# Reshaping a minibinder against a phage tail tape measure protein

Target sequence, from a bacterial source: MKFSHITGSDGVQAVQLITRAMGDAGIEADEYQSVLDMVAKAAQASGISVDTLADSITKYGAPMRAMGFEMKESIALFSQWEKSGVNTEIAFNGLKKAISNWGKAGKDPREEFKKTLAEIER

Starting binder, 68 residues: MSSLSKKQQKVLLIFLIVLAFAGQFLDDDDDDLDDEELEKKFEKFAAKKLGKKDKEKAVKAFKRVFLN

Modelled complex:
């Protein structure tokens, strides 16, 4: 398998983990190859193993989608979390706390997320 | 989104540092630190990871999200 050849001996397990995450998120089977390609590219660009990214997708993919993130956005965030040396579970817990705070204030978390990023960019 | 600019990567990094602090140090029930103490603690945390300009952006974002 070309994907397994590129990603090493654990490619079959990573494909199985990603397929499970995509099924949990309600993603159609015809998108599976696109998601696998995104993971392979992110792993090569970041130096993060496919297994690590697949694990993050399995653990956090469905909750990220429920919070309004597309799979491409989630993979980009997971890659940045791993590149930064930040523990993914800790970063995800922080995101949940931010979303909870916005919800308590009666604000739309997806809009507040976008506003926060825009302010950092200025 | 799959191919982020360098500017977008820095923005996400700054935000992720805010989230990492929150996930590591903010507990809902037993943290009684006031906002000034939390801000100072966050600033020290961010200073270890970011340059001065990016640290200032991170502190502003932290205050916006968690100390507002």
């Amino acid at each position: 398998m070309k994907f397994s050849h590129i990603t090493g001996s654990d490619g079959v397990q990573a494909v199985q983990l990603i397929t499970r995450a995509m099924g949990d998120a309600g993603i159609e089977a015809d998108e599976y190859q696109s998601v696998l390609d995104m993971v392979a590219k992110a792993a090569q660009a970041s130096g993060i193993s496919v297994d690590t990214l697949a694990d993050s997708i399995t653990k956090y993919g469905a909750p990220m989608r429920a919070m309004g993130f597309e799979m491409k956005e989630s993979i980009a965030l997971f890659s940045q979390w791993e590149k930064s040396g930040v523990n993914t579970e800790i970063a995800f817990n922080g995101l949940k706390k931010a979303i909870s705070n916005w919800g308590k204030a009666g604000k739309d978390p997806r809009e507040e997320f976008k506003k926060t990023l825009a302010e950092i960019e200025r | 989104m799959s191919s982020l600019s360098k500017k977008q990567q820095k923005v996400l990094l700054i935000f992720l540092i805010v989230l990492a602090f929150a996930g590591q140090f903010l507990d809902d029930d037993d943290d009684d630190l006031d906002d000034e103490e939390l801000e100072k603690k966050f600033e020290k945390f961010a200073a270890k990871k970011l340059g001065k300009k990016d640290k200032e952006k991170a502190v502003k974002a932290f205050k916006r999200v968690f100390l507002n």

The site was largely helical. The binder's first helix lay across the target's Trp81, Val86, Leu95, Phe113, Leu117 and Ile120, while its third helix reached Ala98, Trp102 and the acidic Glu112 and Glu119. Below, residues numbered up to 68 are the binder's and higher ones the target's, unless stated otherwise.

All structures and outcomes here were computed, and none was verified experimentally.

## Helix 1 and the N-terminus

The first design combined L4F, I14F and A61S, and its predicted affinity was lower than the start's. Phe4 reached further across the target's Ala76 and Leu77, and both other positions still met Ile120. However, Ala22 lost its backbone hydrogen bond to Lys97.

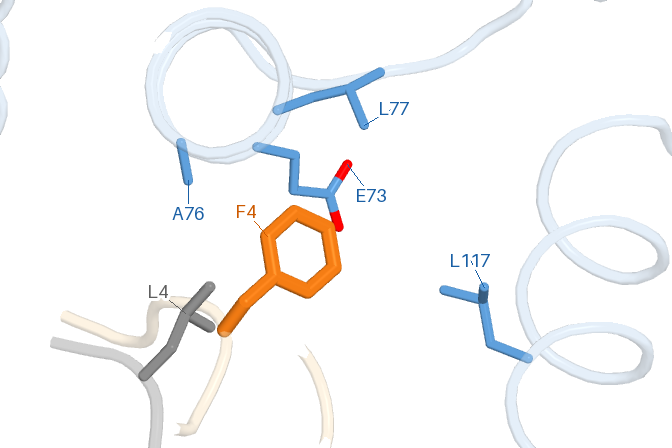
L4F beside the target's Ala76 and Leu77, with the old side chain gray, the new one orange and target residues blue. Only one of the repeated predictions is pictured each time, with dashes for its possible hydrogen bonds; only those that persist from model to model count as bonds in the text.

With V11T, L12S and A20Q, predicted binding was stronger than the start's. Threonine, branched like valine, kept the contacts with Leu117, Ile120 and Glu121. Ser12 gave up Leu117, Gln20 stayed against Val86, and Lys60 gained a salt bridge to Glu119. No single replacement could be credited, but together they became the best design so far.

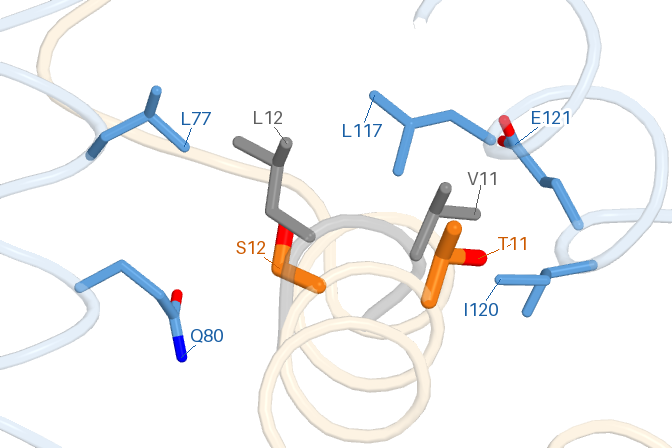
V11T and L12S near the target's Gln80, Leu117, Ile120 and Glu121.

K7R, S12L and Q24L gave a design inferior by the score. Arg7 added a hydrogen bond to the Glu121 backbone, Leu12 recovered Leu117, and Leu24 met Ile90 as glutamine had. Met1 left Glu73, but the contacts offered little explanation.

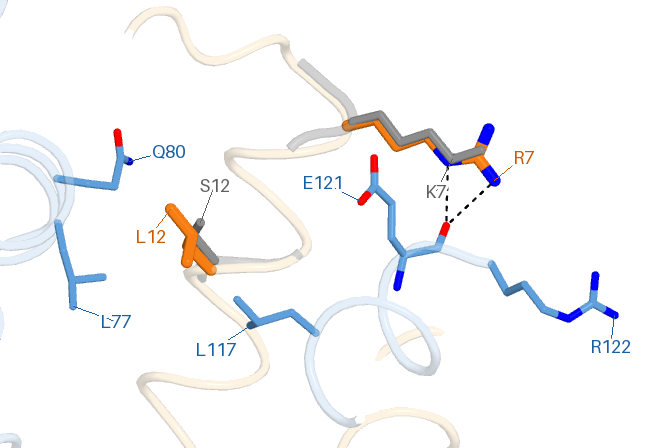
S12L and K7R with the target's Gln80, Leu117 and Glu121.

Pairing M1S with Q24L left predicted affinity about the same. Ser1 had no lasting contact in place of methionine's with Glu73, and position 24 still rested on Ile90. Neither side chain seemed critical.

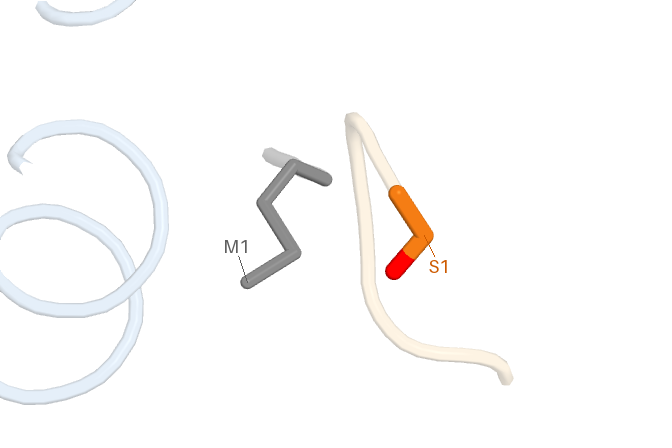
M1S, with the old binder overlaid on the new pose and no target residue near enough to draw.

## The hydrophobic center and helix 3

L16H, L19Y and K60Y made predicted binding far weaker, and the binder could not be placed reliably. The leucines had covered the target's Trp81, Val86, Gly94 and Leu95, and Lys60 had paired with Glu119. Polar rings may have fitted that hydrophobic patch poorly, though the loss of lysine's charge could also have contributed.

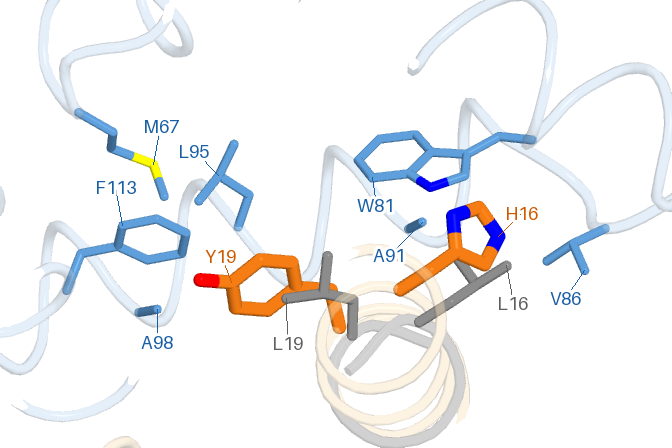
L19Y and L16H among the target's Trp81, Val86, Ala91 and Leu95.

The design with I14Y and V65E was expected to be a weaker binder. Tyr14 still met Ile120. Glu65 hydrogen-bonded to Trp102 and Thr116 but lost valine's contact with Ala98, while Phe15 slipped off Leu117 and Ile120. The new bonds probably did not repay the lost packing and the cost of sheltering a charge.

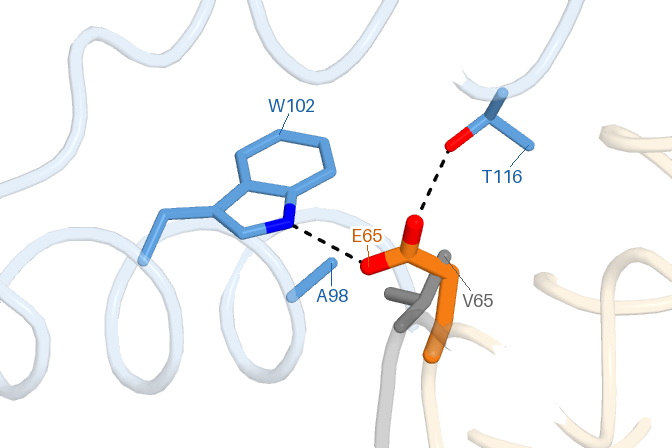
V65E beside the target's Ala98, Trp102 and Thr116.

Predicted affinity was higher with L16T and L19I. Thr16 kept Trp81 and Val86, and Ile19 added Trp81 and Ala91 to the Gly94 and Leu95 that leucine had touched. Phe15 also reached Leu95, and Ser12 and Lys7 gained hydrogen bonds. The compact, β-branched pair apparently seated the helix more snugly, and this became the best design so far.

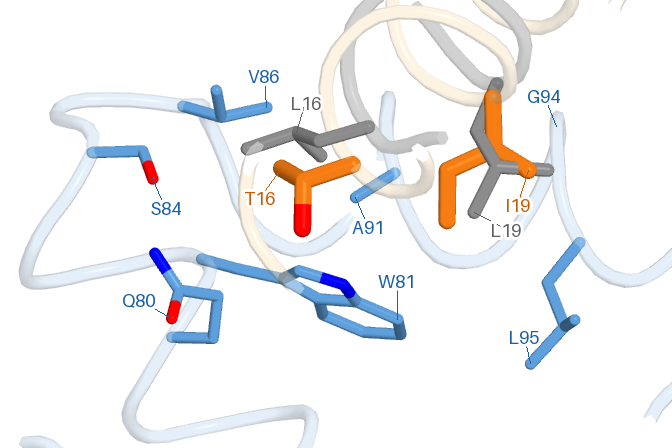
L19I and L16T against the target's Trp81, Val86, Ala91, Gly94 and Leu95.

## The edge around Glu119 and Ile120

K7R, I14L and A61D together were far inferior by the score. Arg7 kept its bond to the Glu121 backbone, but positions 14 and 61 both lost Ile120, and Phe15 lost Leu117 and Ile120. A carboxylate is a poor partner for isoleucine, making Asp61 a plausible, though unproven, cause.

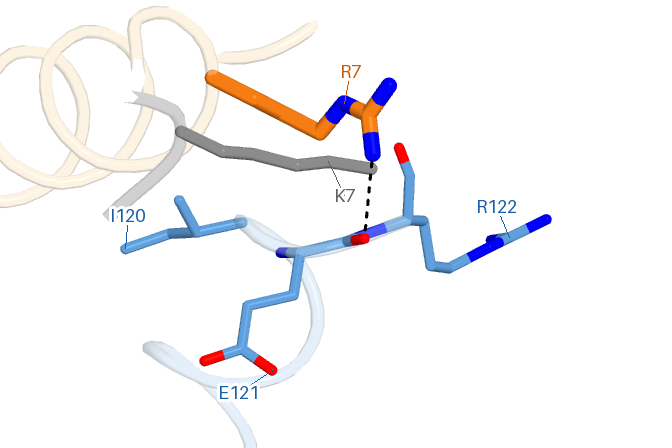
K7R near the target's Ile120, Glu121 and Arg122.

For K7W, K57R and V65A, predicted binding was weaker. Trp7 spread over Leu117 and Ala118 but gave up the hydrogen bond to Glu121, while Arg57 added one to the Arg122 backbone. Ala65 no longer reached Ala98, suggesting it was too small.

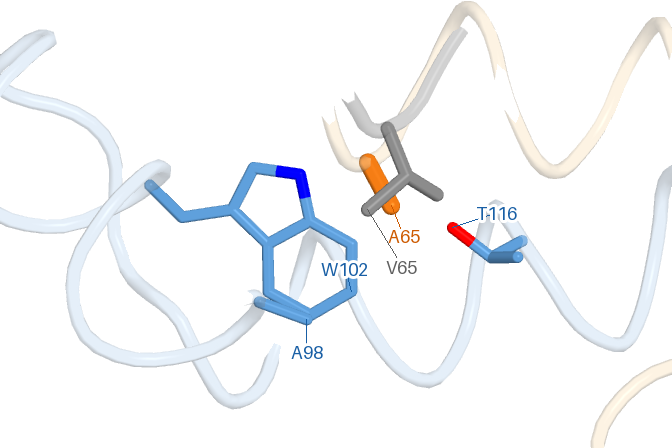
V65A with the target's Ala98, Trp102 and Thr116.

K7R, I17V and R64K scored about level with the best design so far. Arg7 stayed against Glu121, and position 17 remained off the interface. Lys64 kept the salt bridge to Glu119 but not to Glu112, which therefore looked dispensable.

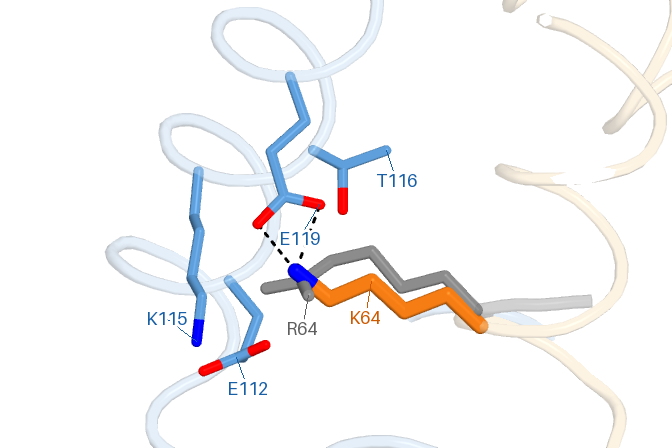
R64K facing the target's Glu112 and Glu119.

Predicted affinity also changed little with D27E and K60M. Position 27 only grazed Lys97 either way. Met60 lay against Glu119 and Ile120, and both it and Arg64 lacked the earlier salt bridges to Glu119. The added packing may have compensated, or these exposed ion pairs were worth little.

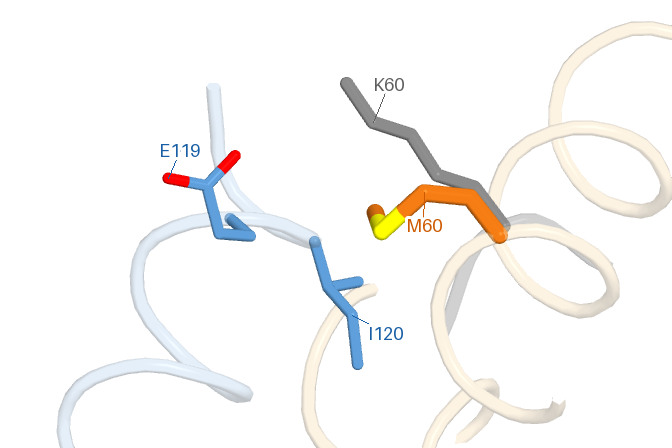
K60M alongside the target's Glu119 and Ile120.

## Helix 1 near Gln80 and Leu117

With T11L and L13T, the design was expected to be a much weaker binder. Leu11 lost Leu117, and Phe15 lost Ile120. Thr13 formed a hydrogen bond to Gln80 while Ser12's disappeared. The longer side chain at 11 may have shifted the helix, but it was not tested alone.

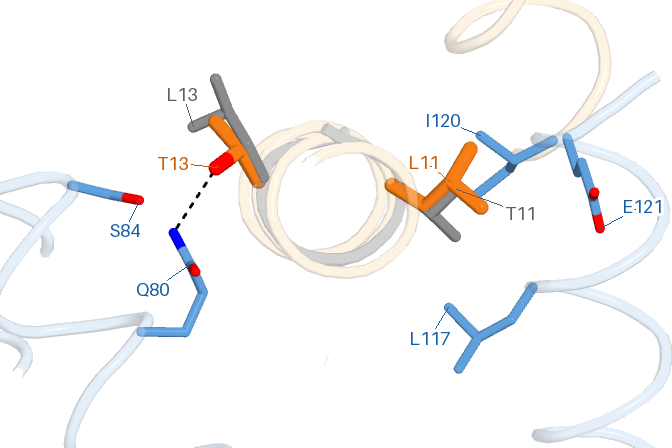
T11L and L13T with the target's Gln80, Leu117 and Ile120.

S12N with L13R made no real difference to predicted binding. Asn12 touched Gln80 without serine's hydrogen bond, and Arg13, like leucine, merely brushed Gln80 and Ser84.

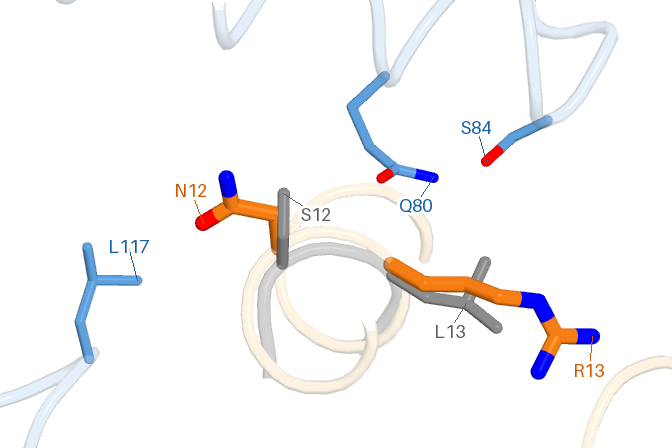
S12N and L13R near the target's Gln80 and Ser84.

M1S, S12L and L13R were superior by the score and gave the new best design so far. Positions 1 and 13 stayed peripheral, while Leu12 traded the hydrogen bond for packing against Ala76, Gln80 and Leu117. Since M1S and L13R had each appeared in neutral designs, leucine was the likeliest contributor. Yet S12L had also been in an inferior design, so any benefit probably depended on the accompanying residues.

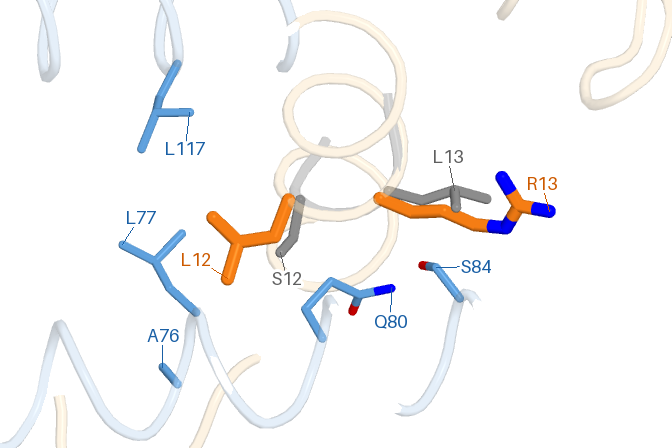
S12L and L13R beside the target's Ala76, Gln80, Ser84 and Leu117.

## The end of helix 1 and helix 3

Predicted affinity was lower with G23S, R64Y and F66L. Ser23 gained a hydrogen bond to the Ile90 backbone, but Tyr64 gave up arginine's salt bridges and its bond to Thr116. Leu66 lost the phenyl ring's contacts with Lys97 and Ala98, and Phe15 left Ile120.

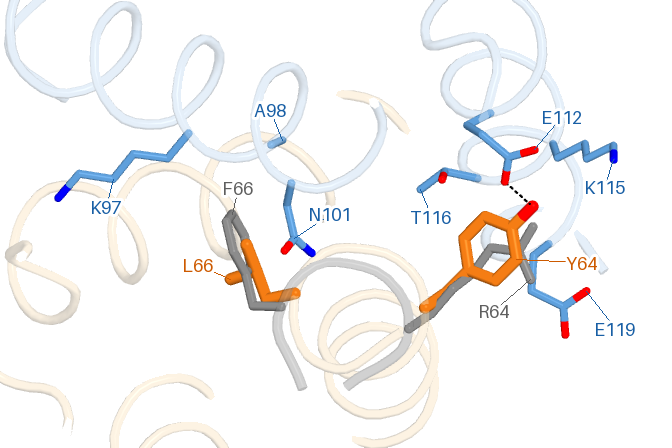
R64Y and F66L with the target's Lys97, Ala98, Glu112, Lys115 and Glu119.

The conservative set K7R, K49R and R64K left the score essentially unchanged. Arg7 bonded to the Glu121 backbone, position 49 stayed clear of the target, and Lys64 again managed with Glu119 as its only acidic partner.

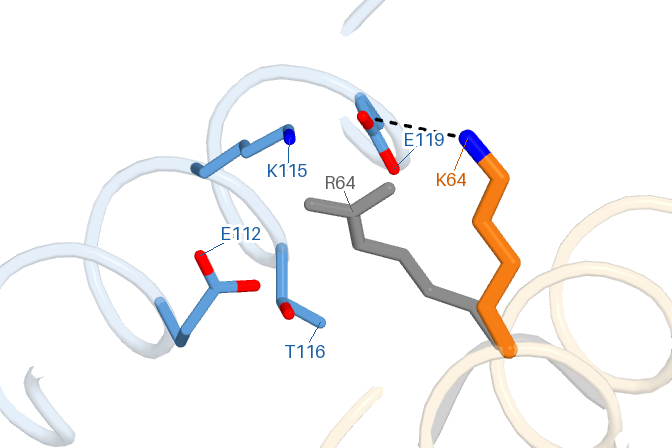
R64K near the target's Glu112, Thr116 and Glu119.

S2Y, I19D and L26K gave far weaker predicted binding and no trustworthy placement. Ser2 had been free of the target, and Leu26 had bonded to Lys97 through its backbone. Ile19, however, had sat among Trp81, Ala91, Gly94 and Leu95, where burying an aspartate was probably very costly.

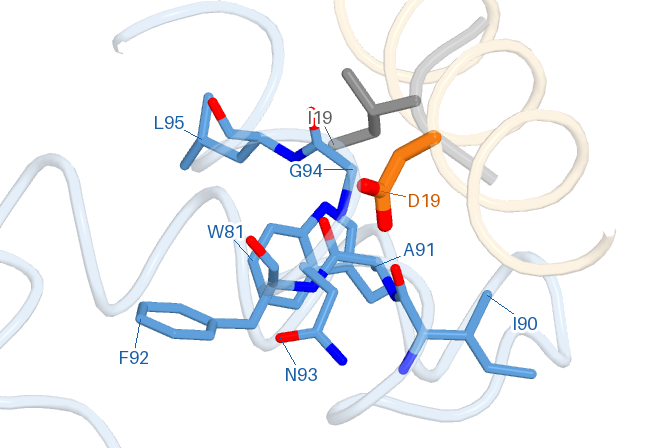
I19D, overlaid on the earlier design's pose, among the target's Trp81, Ala91, Gly94 and Leu95.

The design carrying Q20I, G23S and F66L was expected to be a weaker binder. Ile20 extended from Val86 to Ile90 and Ala91, and Ser23 bonded to the Ile90 backbone. Again Leu66 lost Lys97 and Ala98, and Phe15 lost Ile120. G23S and F66L were only tried together, so their effects could not be separated.

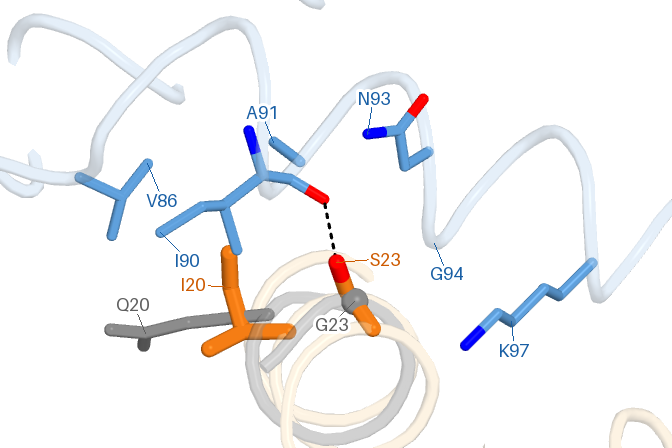
G23S and Q20I by the target's Val86, Ile90 and Ala91.

K57I and V65L lowered predicted affinity. Ile57 touched Ile120 but could not make lysine's hydrogen bonds to the backbone of Ile120 and Arg122. Leu65 gained Thr116 but lost Ala98, as glutamate and alanine had.

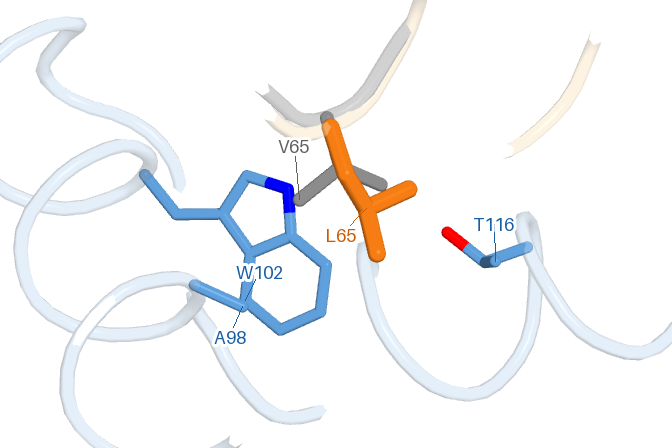
V65L with the target's Ala98, Trp102 and Thr116.

## The complete interface

The best design overall came from the M1S, S12L and L13R step: SSSLSKKQQKTLRIFTIVIQFAGQFLDDDDDDLDDEELEKKFEKFAAKKLGKKDKEKAVKAFKRVFLN

It differed from the start by M1S, V11T, L13R, L16T, L19I and A20Q, with position 12 back at leucine. Its predicted binding was far stronger than the start's, and its interface was modelled with confidence.

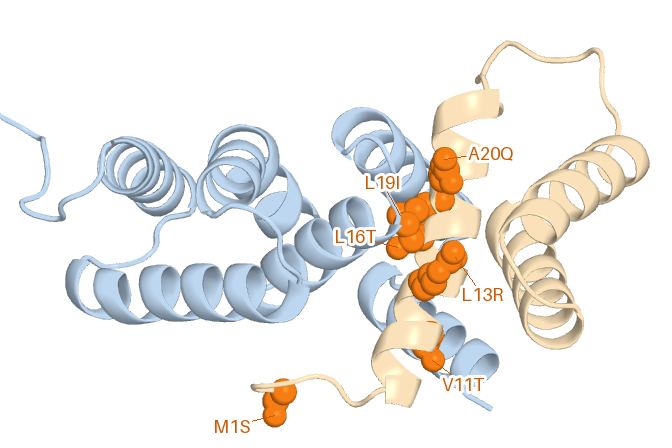
The final complex, with the target pale blue, the binder pale orange and side chains differing from the start as orange spheres.

## What this target wants from a binder

The predictions favored a well-seated hydrophobic core. On the binder, that meant compact, branched Thr16 and Ile19 over the target's Trp81 patch, Thr11 and Leu12 against Leu117, and Ile14, Phe15 and Ala61 around Ile120. Every design reported to lose the contact between Phe15 and Ile120 fared worse. Val65 and Phe66 were favored over Ala98, with Lys57 bonding to the target's backbone. Either arginine or lysine served at 7 and 64, and methionine could stand in for Lys60.

The predictions disfavored designs with acids at 19, 61 or 65, polar rings at 16 and 19, leucine at 11, or a smaller side chain at 66. Because replacements came in groups, these are inferences, but extra hydrogen bonds repeatedly failed to make up for lost core packing.